Design review of a minibinder against the PKS16 carrier domain

The target was the carrier domain of the non-reducing polyketide synthase PKS16 from Cladonia grayi: PEEPDVVNVLMSIIAREVGIQESEIQLSTPFAEIGVDSLLTISILDALKTEIGMNLSANFFHDHPTFADVQKALGAAP

The starting design was a 93-residue minibinder: SEARERLRRRLAEVLEEARESLREAVEAARSREELAEVRKEQQRQRKPIAELLGELGEEALPEVIRYLREGNRVLQERLREIEREEAARRGEQ

A model of the two together, with the target as the first chain:
Amino acid sequence: PEEPDVVNVLMSIIAREVGIQESEIQLSTPFAEIGVDSLLTISILDALKTEIGMNLSANFFHDHPTFADVQKALGAAP
Amino acid sequence: SEARERLRRRLAEVLEEARESLREAVEAARSREELAEVRKEQQRQRKPIAELLGELGEEALPEVIRYLREGNRVLQERLREIEREEAARRGEQ
């Protein structure tokens, strides 16, 4: 059985919280360019915690500014 | 305190005004491009909200988060309506 793709789930949640469609998000597009600011970061982190139990730091999207960066951070674990 | 009460009332007023403005703009939008402009205006309105949240702190978080989610829900629903209208014109004509 395959593991859930956490990046796809995160992409879906981010698109919902930002108010855009997933098709509008490119893996290389910075979160800031799609409108993720400090307020939306709070909303996204809350949704990740509430819906899938994922607790990311408040600096996570600053430290990993694109979906490609997030994929690398979450999907490249040894 | 009286200062924090004033900030709470100011936040409520800003959020109510932003919500009403968004609803009217979304209802008027007829295309993907017009809705994108509405989204940009919503983003600009978030700045005074962020300033008030900074003043009030975590007590204001639930209200601000609720506002953000409601706004995004309204935008997404309108986008789906526009897409259905476009598909209907293309598929039925």
């Amino acid at each position: 059985p395959e593991e859930p793709d956490v990046v796809n789930v995160l992409m879906s949640i981010i698109a919902r919280e930002v108010g855009i469609q997933e098709s509008e998000i490119q893996l290389s597009t910075p979160f800031a360019e799609i409108g993720v600011d400090s307020l939306l970061t709070i909303s996204i982190l809350d949704a990740l915690k509430t819906e899938i139990g994922m607790n990311l730091s408040a600096n996570f999207f600053h430290d990993h500014p694109t979906f490609a960066d997030v994929q690398k951070a979450l999907g490249a674990a040894p | 305190s009286e200062a924090r009460e004033r900030l709470r009332r100011r936040l409520a007023e800003v959020l109510e005004e932003a919500r009403e403005s968004l609803r009217e703009a979304v209802e008027a939008a007829r295309s993907r491009e017009e809705l994108a402009e509405v989204r940009k205006e919503q983003q600009r309105q978030r700045k005074p909200i962020a300033e008030l949240l900074g003043e009030l702190g975590e007590e204001a978080l639930p209200e601000v988060i609720r506002y953000l989610r409601e706004g995004n829900r309204v935008l997404q629903e309108r986008l789906r309506e526009i897409e259905r209208e476009e598909a209907a014109r293309r598929g039925e004509q």

The site comprised the target's loop from Gly19 to Gln21, its loop carrying Gly35 and Asp37, and the adjoining helices. The binder's second and third helices gathered nonpolar side chains around target Leu39. Nearby, binder Arg46 formed a salt bridge with target Asp37, and binder Arg69 paired with target Glu17 and Asp46. All structures and binding effects here were predicted, and none was an experimental finding. Every mutation was made in the binder, on the best design so far, called the working design.

The first design changed Arg39 to Gln, Leu68 to Met, Gln76 to Val and Glu83 to His. Predicted binding was diminished. Leu68 had rested against target Leu39 and Leu40, and Gln76 had hydrogen-bonded to the backbone of target Ile20, which a valine side chain cannot do. The variant could not be placed reliably, leaving its contacts unknown.

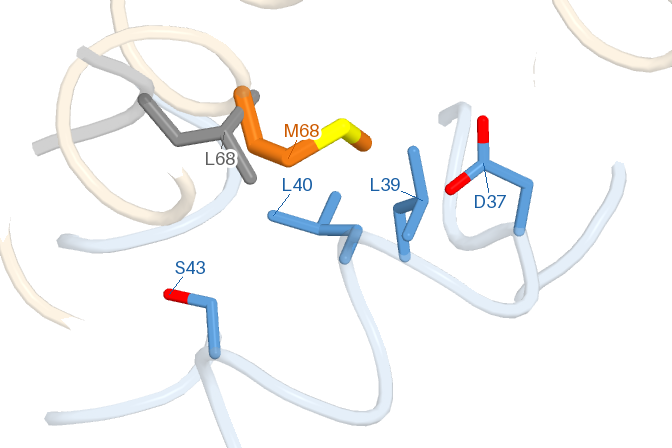
Leu68 to Met beside target Leu39 and Leu40, with the old side chain gray, the new one orange and target residues blue. In every panel, a dashed line is a polar contact in that particular model; a bond that most other predictions lack is treated as absent in the text.

Changing Arg39 to Gly, Arg46 to Lys, Leu61 to Tyr and Ile65 to Arg lowered predicted affinity. No dependable complex emerged. Arg46 had engaged both target Asp37 and the backbone of target Gly35. Lysine keeps the charge but lacks arginine's broad array of hydrogen-bond donors, one possible cost among the four mutations.

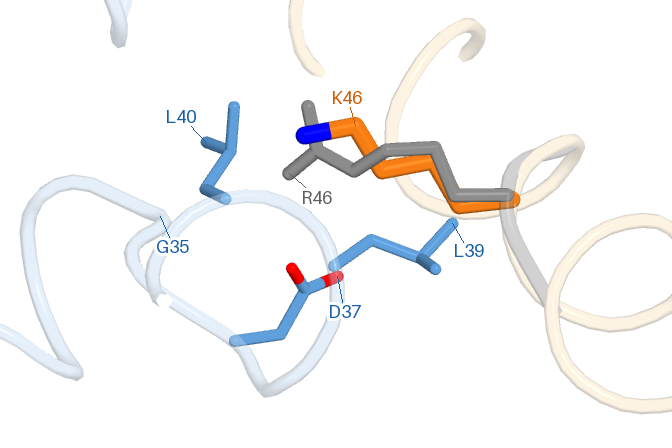
Arg46 to Lys, overlaid on the earlier pose, near target Gly35 and Asp37.

Val64 to Trp with Gln76 to Asn was predicted to be strongly affinity-reducing. The binding arrangement was uncertain. Tryptophan may have been too bulky where valine had met target Leu39, and the shorter asparagine may have fallen short of the target's Ile20 backbone.

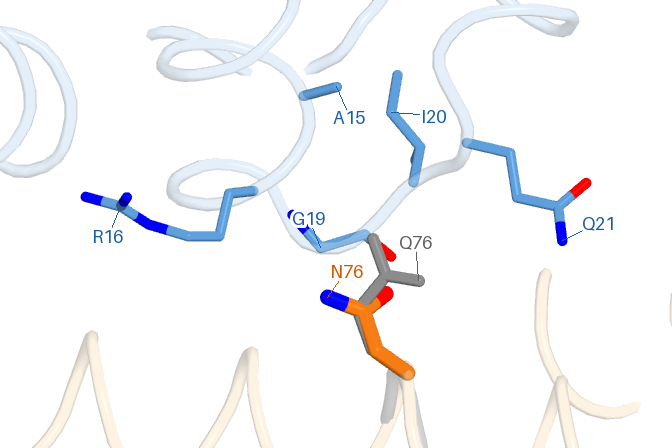
Gln76 to Asn, overlaid on the earlier pose, near target Gly19, Ile20 and Gln21.

The next design combined Arg39 to Gln, Leu68 to Arg, Asn72 to Tyr and Gln76 to Val. Modelled binding was greatly diminished, with no trustworthy placement. Arginine brought a charge to a position that had touched two target leucines, while tyrosine replaced a small amide bonded to the backbone of target Glu17. Either could have disrupted the fit.

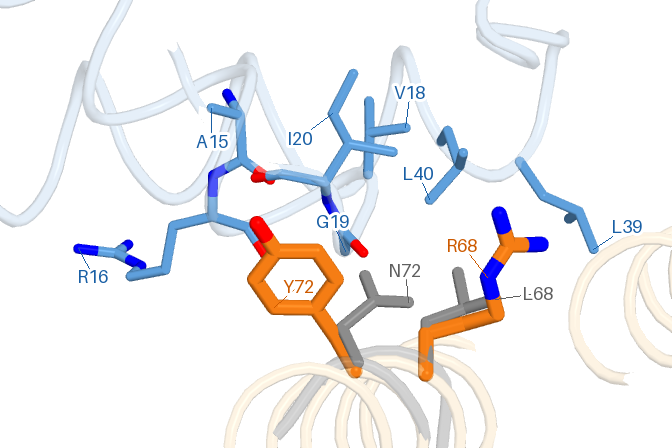
Asn72 to Tyr and Leu68 to Arg, overlaid on the earlier pose, near target Gly19, Leu39 and Leu40.

Changing Leu53 to Val and Tyr67 to His raised predicted affinity. Leu53, on the second helix, had only grazed target Leu39 and Ile42, whereas valine settled against Leu39. Position 67 had no lasting target contact in either form, and binder Leu68 lost its contact with target Leu40. The compact valine plausibly fitted better, though its effect was not isolated. Both mutations entered the working design.

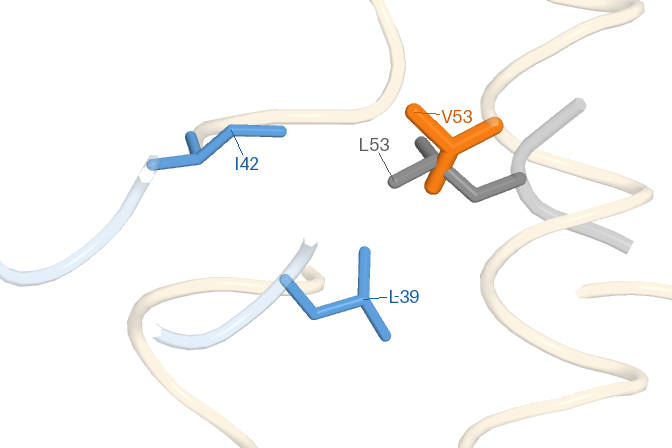
Leu53 to Val beside target Leu39 and Ile42.

The combination of Ala50 to Gly, Val64 to Met and Glu83 to Leu was computed to be strongly affinity-reducing. Ala50 and Val64 had both touched target Leu39. The new contacts could not be established, but glycine removes a packing methyl group and tends to loosen helices, and the longer methionine may have crowded the site.

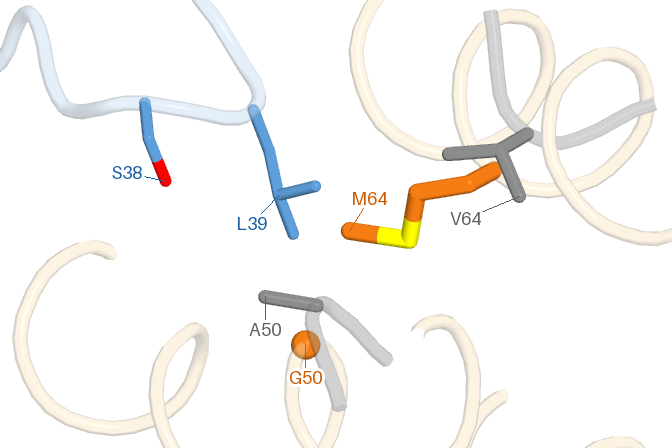
Ala50 to Gly and Val64 to Met beside target Ser38 and Leu39.

Arg39, Arg46, Ala50 and Leu61 were then all changed to Trp. Predicted binding fell sharply, and the binder found no convincing position. Tryptophan could not reproduce the salt bridge from Arg46 to target Asp37, and probably needed far more room than Ala50 had occupied beside target Leu39.

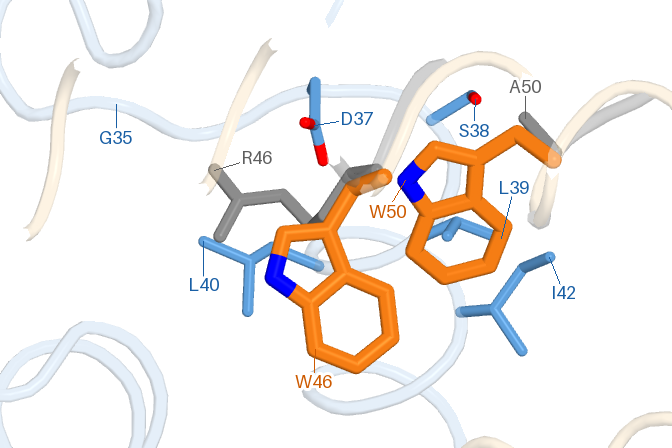
Arg46 to Trp and Ala50 to Trp, overlaid on the earlier pose, near target Asp37 and Leu39.

Changing Glu20 to Ala, Lys47 to Arg, Leu61 to Ile and Leu79 to Phe raised modelled affinity. Phe79, on the third helix, lay against target Gln21, where leucine had made no steady contact. Ile61 kept the contact with target Ile42, and binder positions 20 and 47 stayed outside the interface. The ring's broad face may have supplied the gain, but the mutations were not separated. All four were carried forward.

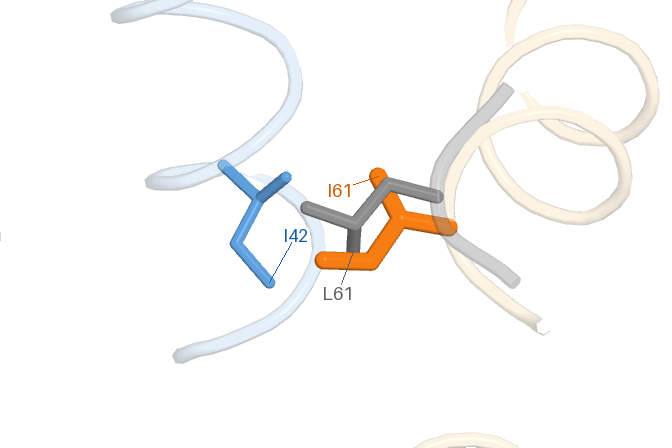
Leu61 to Ile beside target Ile42.

A design with Arg39 to Gln, Gln43 to Phe, Ile49 to Tyr and Arg69 to Gln was predicted to be much weaker. Its placement was unreliable. Neutral glutamine could not replace the salt bridges from Arg69 to target Glu17 and Asp46, and tyrosine may have been too large for the space Ile49 filled at target Leu39.

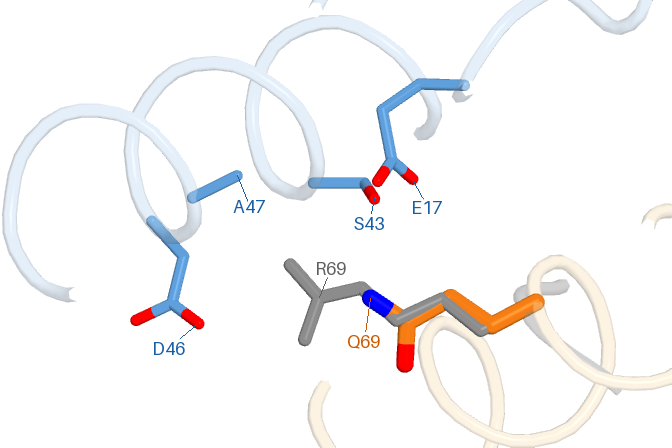
Arg69 to Gln beside target Glu17, Ser43 and Asp46.

Arg39 to Tyr, Val64 to Arg and Arg69 to Asn were examined together. Computed binding was greatly diminished, and no clear arrangement emerged. The mutations removed a positive charge from between two target acids and added one beside nonpolar target Leu39, both probably unfavorable.

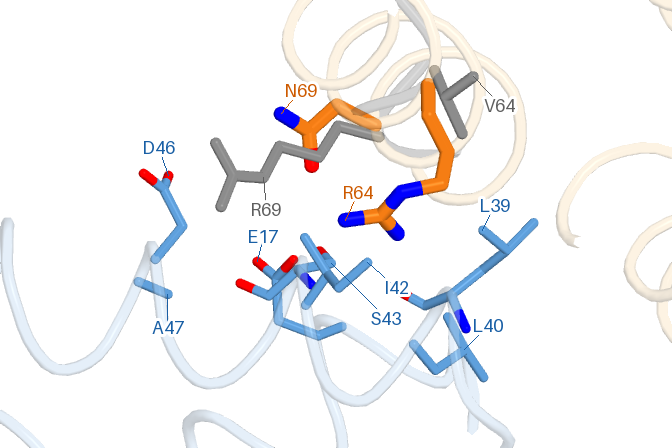
Val64 to Arg and Arg69 to Asn, overlaid on the earlier pose, near target Glu17, Leu39 and Asp46.

Changing Val74 to Arg, Leu75 to Ile and Arg80 to Thr, all on the third helix, greatly raised predicted affinity. Thr80 hydrogen-bonded to target Gln21, where arginine had had no steady partner. Ile75 just brushed target Gly19, and position 74 remained out of contact. Binder Gln43, Asn72 and Gln76 gained packing against target Gly35, Val18 and Gly19, respectively, while binder Ile61 and Ile65 left target Ile42. This suggested a closer seating against the target's loops, perhaps helped by threonine's short polar side chain. All three mutations joined the working design.

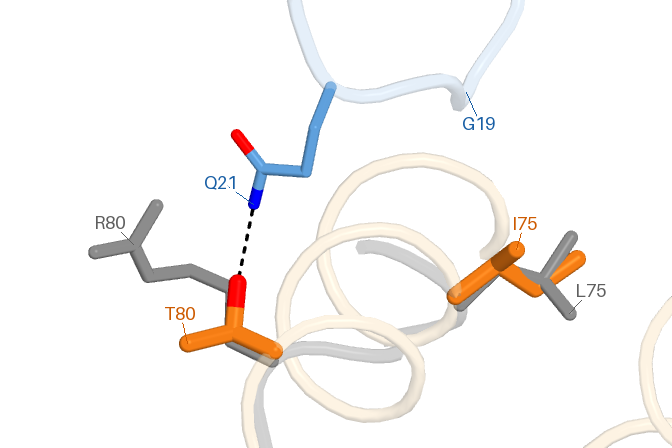
Arg80 to Thr and Leu75 to Ile near target Gly19 and Gln21, with the old binder overlaid on the new pose.

The set of Arg39 to Lys, Gln43 to Arg, Arg46 to Lys and Glu83 to Asn was modelled as strongly affinity-reducing. In the working design, Arg39 reached the target's Gly19 backbone and Glu24, much as Arg46 reached its Gly35 backbone and Asp37. Lysine may have been less able to hold a backbone and an acid at once, though there was no reliable structure to confirm this.

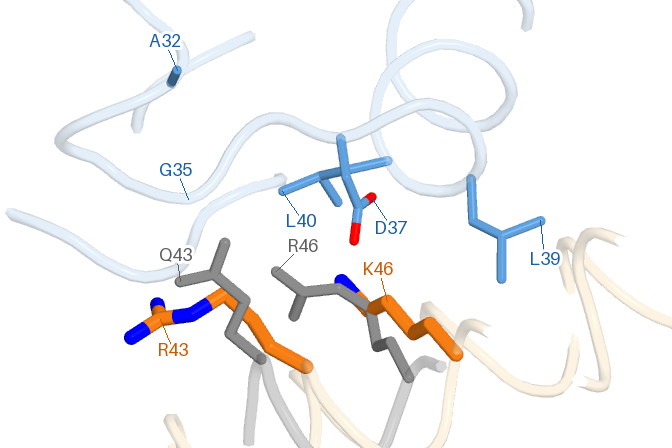
Arg46 to Lys and Gln43 to Arg beside target Gly35 and Asp37.

Another design carried Gln43 to Arg, Arg46 to Met and Ala50 to Ile. Predicted binding was greatly diminished. Met46 still touched target Leu39 but lacked the bonds to target Gly35 and Asp37. Ile50 added a nonpolar contact with that aspartate, Arg43 lay against target Ile34 and Gly35, and binder Ile49 lost target Leu39. Extra packing apparently did not compensate for leaving the acid without its partner.

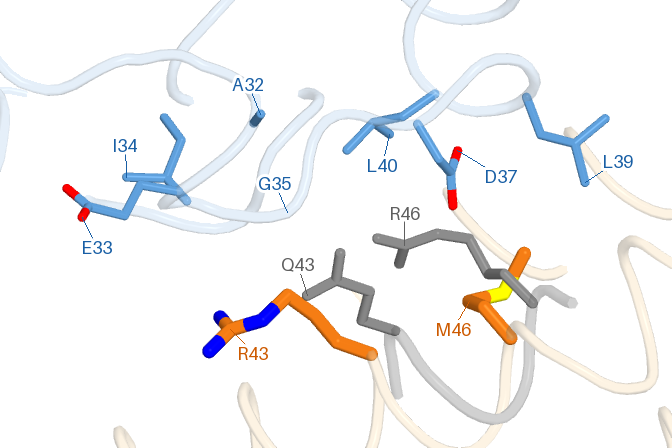
Arg46 to Met and Gln43 to Arg beside target Ile34, Gly35, Asp37 and Leu39.

Changing Leu68 to Val, Arg69 to Ile, Gln76 to Ala and Thr80 to Ser sharply lowered expected affinity. The complex could not be modelled with confidence. Isoleucine offered no charge to target Glu17 and Asp46, and alanine had no amide for the target's Ile20 backbone, so the third helix probably lost much of its polar anchoring.

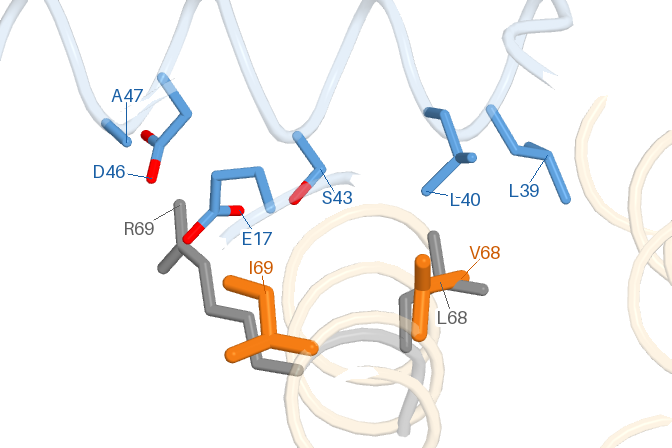
Arg69 to Ile and Leu68 to Val, overlaid on the earlier pose, near target Glu17, Leu39 and Asp46.

Together, Ala50 to Ser, Gln76 to Lys and Glu83 to Leu were predicted to be affinity-reducing. Ser50 still touched target Leu39, and Leu83 gave up only a faint contact with target Ser23. Lys76 stayed against target Gly19 and Ile20 but lost glutamine's hydrogen bonds to target Ile20 and Gln21, a likely source of the decline.

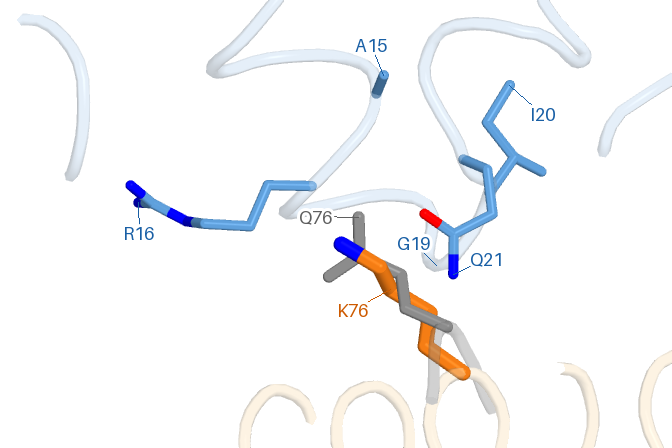
Gln76 to Lys beside target Gly19, Ile20 and Gln21.

Val53 to Leu, Arg74 to Val and Thr80 to Arg restored three starting residues. Modelled binding was greatly diminished. Leu53 again only skimmed target Leu39 and Ile42, and Arg80 made no bond to target Gln21. The packing gained earlier by binder Gln43, Asn72 and Gln76 also disappeared, suggesting that Ile75, which remained, could not sustain it alone.

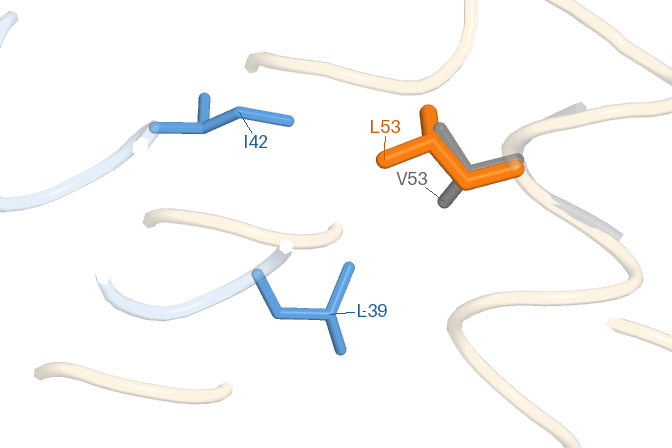
Val53 to Leu beside target Leu39 and Ile42.

Changing Arg39 to Phe and Gln43 to Asp greatly lowered predicted affinity. Phe39 rested on target Val18 and Gly19 but lacked arginine's backbone hydrogen bond and its salt bridge to target Glu24. Where Gln43 had touched target Gly35, Asp43 sat close to target Asp37, probably repelling it. Binder Gln76 also lost its bond to the target's Ile20 backbone.

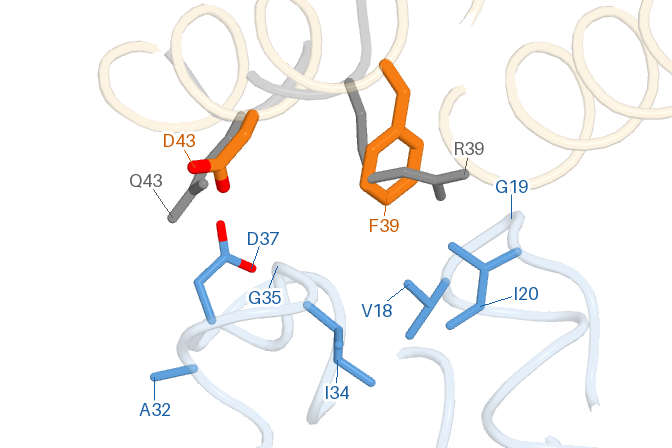
Arg39 to Phe and Gln43 to Asp beside target Val18, Gly19, Gly35 and Asp37.

Arg46 to Met with Phe79 to Leu was computed to be strongly affinity-reducing. No credible placement emerged. Methionine again could not supply the polar bonds to target Gly35 and Asp37, and leucine may have covered less of target Gln21 and Glu24 than the ring had.

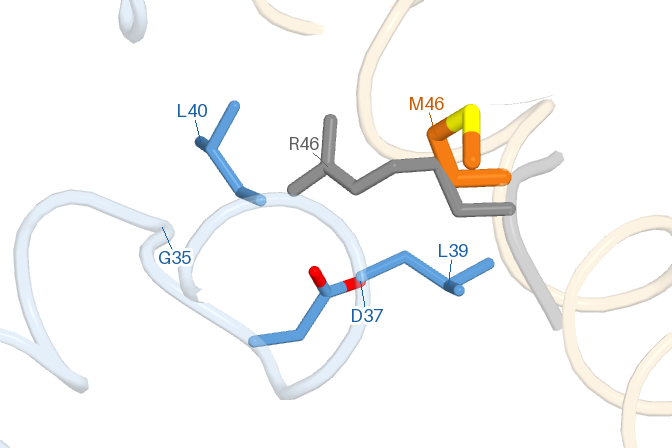
Arg46 to Met beside target Gly35, Asp37, Leu39 and Leu40.

The best design overall was the working design established by the eleventh set of mutations: SEARERLRRRLAEVLEEARASLREAVEAARSREELAEVRKEQQRQRRPIAELVGELGEEAIPEVIRHLREGNRRIQERFTEIEREEAARRGEQ

It carried Glu20 to Ala, Lys47 to Arg, Leu53 to Val, Leu61 to Ile, Tyr67 to His, Val74 to Arg, Leu75 to Ile, Leu79 to Phe and Arg80 to Thr. It was predicted to bind far better than the starting design, and its interface was modelled with confidence.

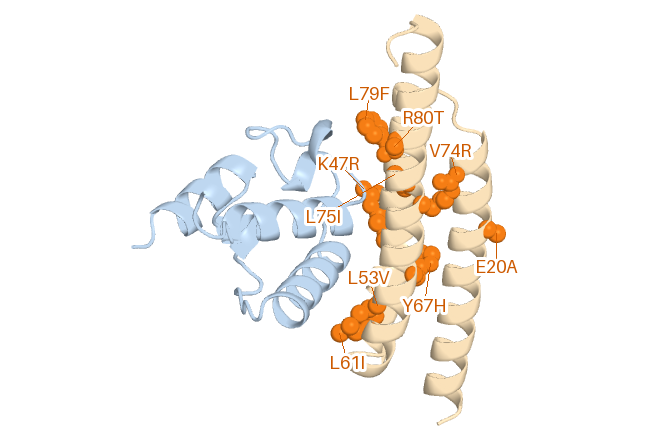
The final complex, with the target pale blue, the binder pale orange and side chains that differ from the start as orange spheres.

The predictions favored compact aliphatic side chains around target Leu39, supplied by binder Ile49, Ala50, Val53, Val64 and Leu68. Around that core they favored arginines at binder positions 39, 46 and 69, each combining a hydrogen bond to the target's backbone with charge pairing, at target Glu24, at Asp37, and at Glu17 and Asp46, respectively. Along the target's loops they favored the binder amides Gln43, Asn72 and Gln76, with aromatic Phe79 and small, polar Thr80 at target Gln21.

The predictions disfavored designs that replaced those arginines, even with lysine, removed Gln76, put bulk or charge into the cluster around target Leu39, or placed an acid near target Asp37. Because every design changed several residues, these preferences remained inferences from groups of mutations and their modelled contacts.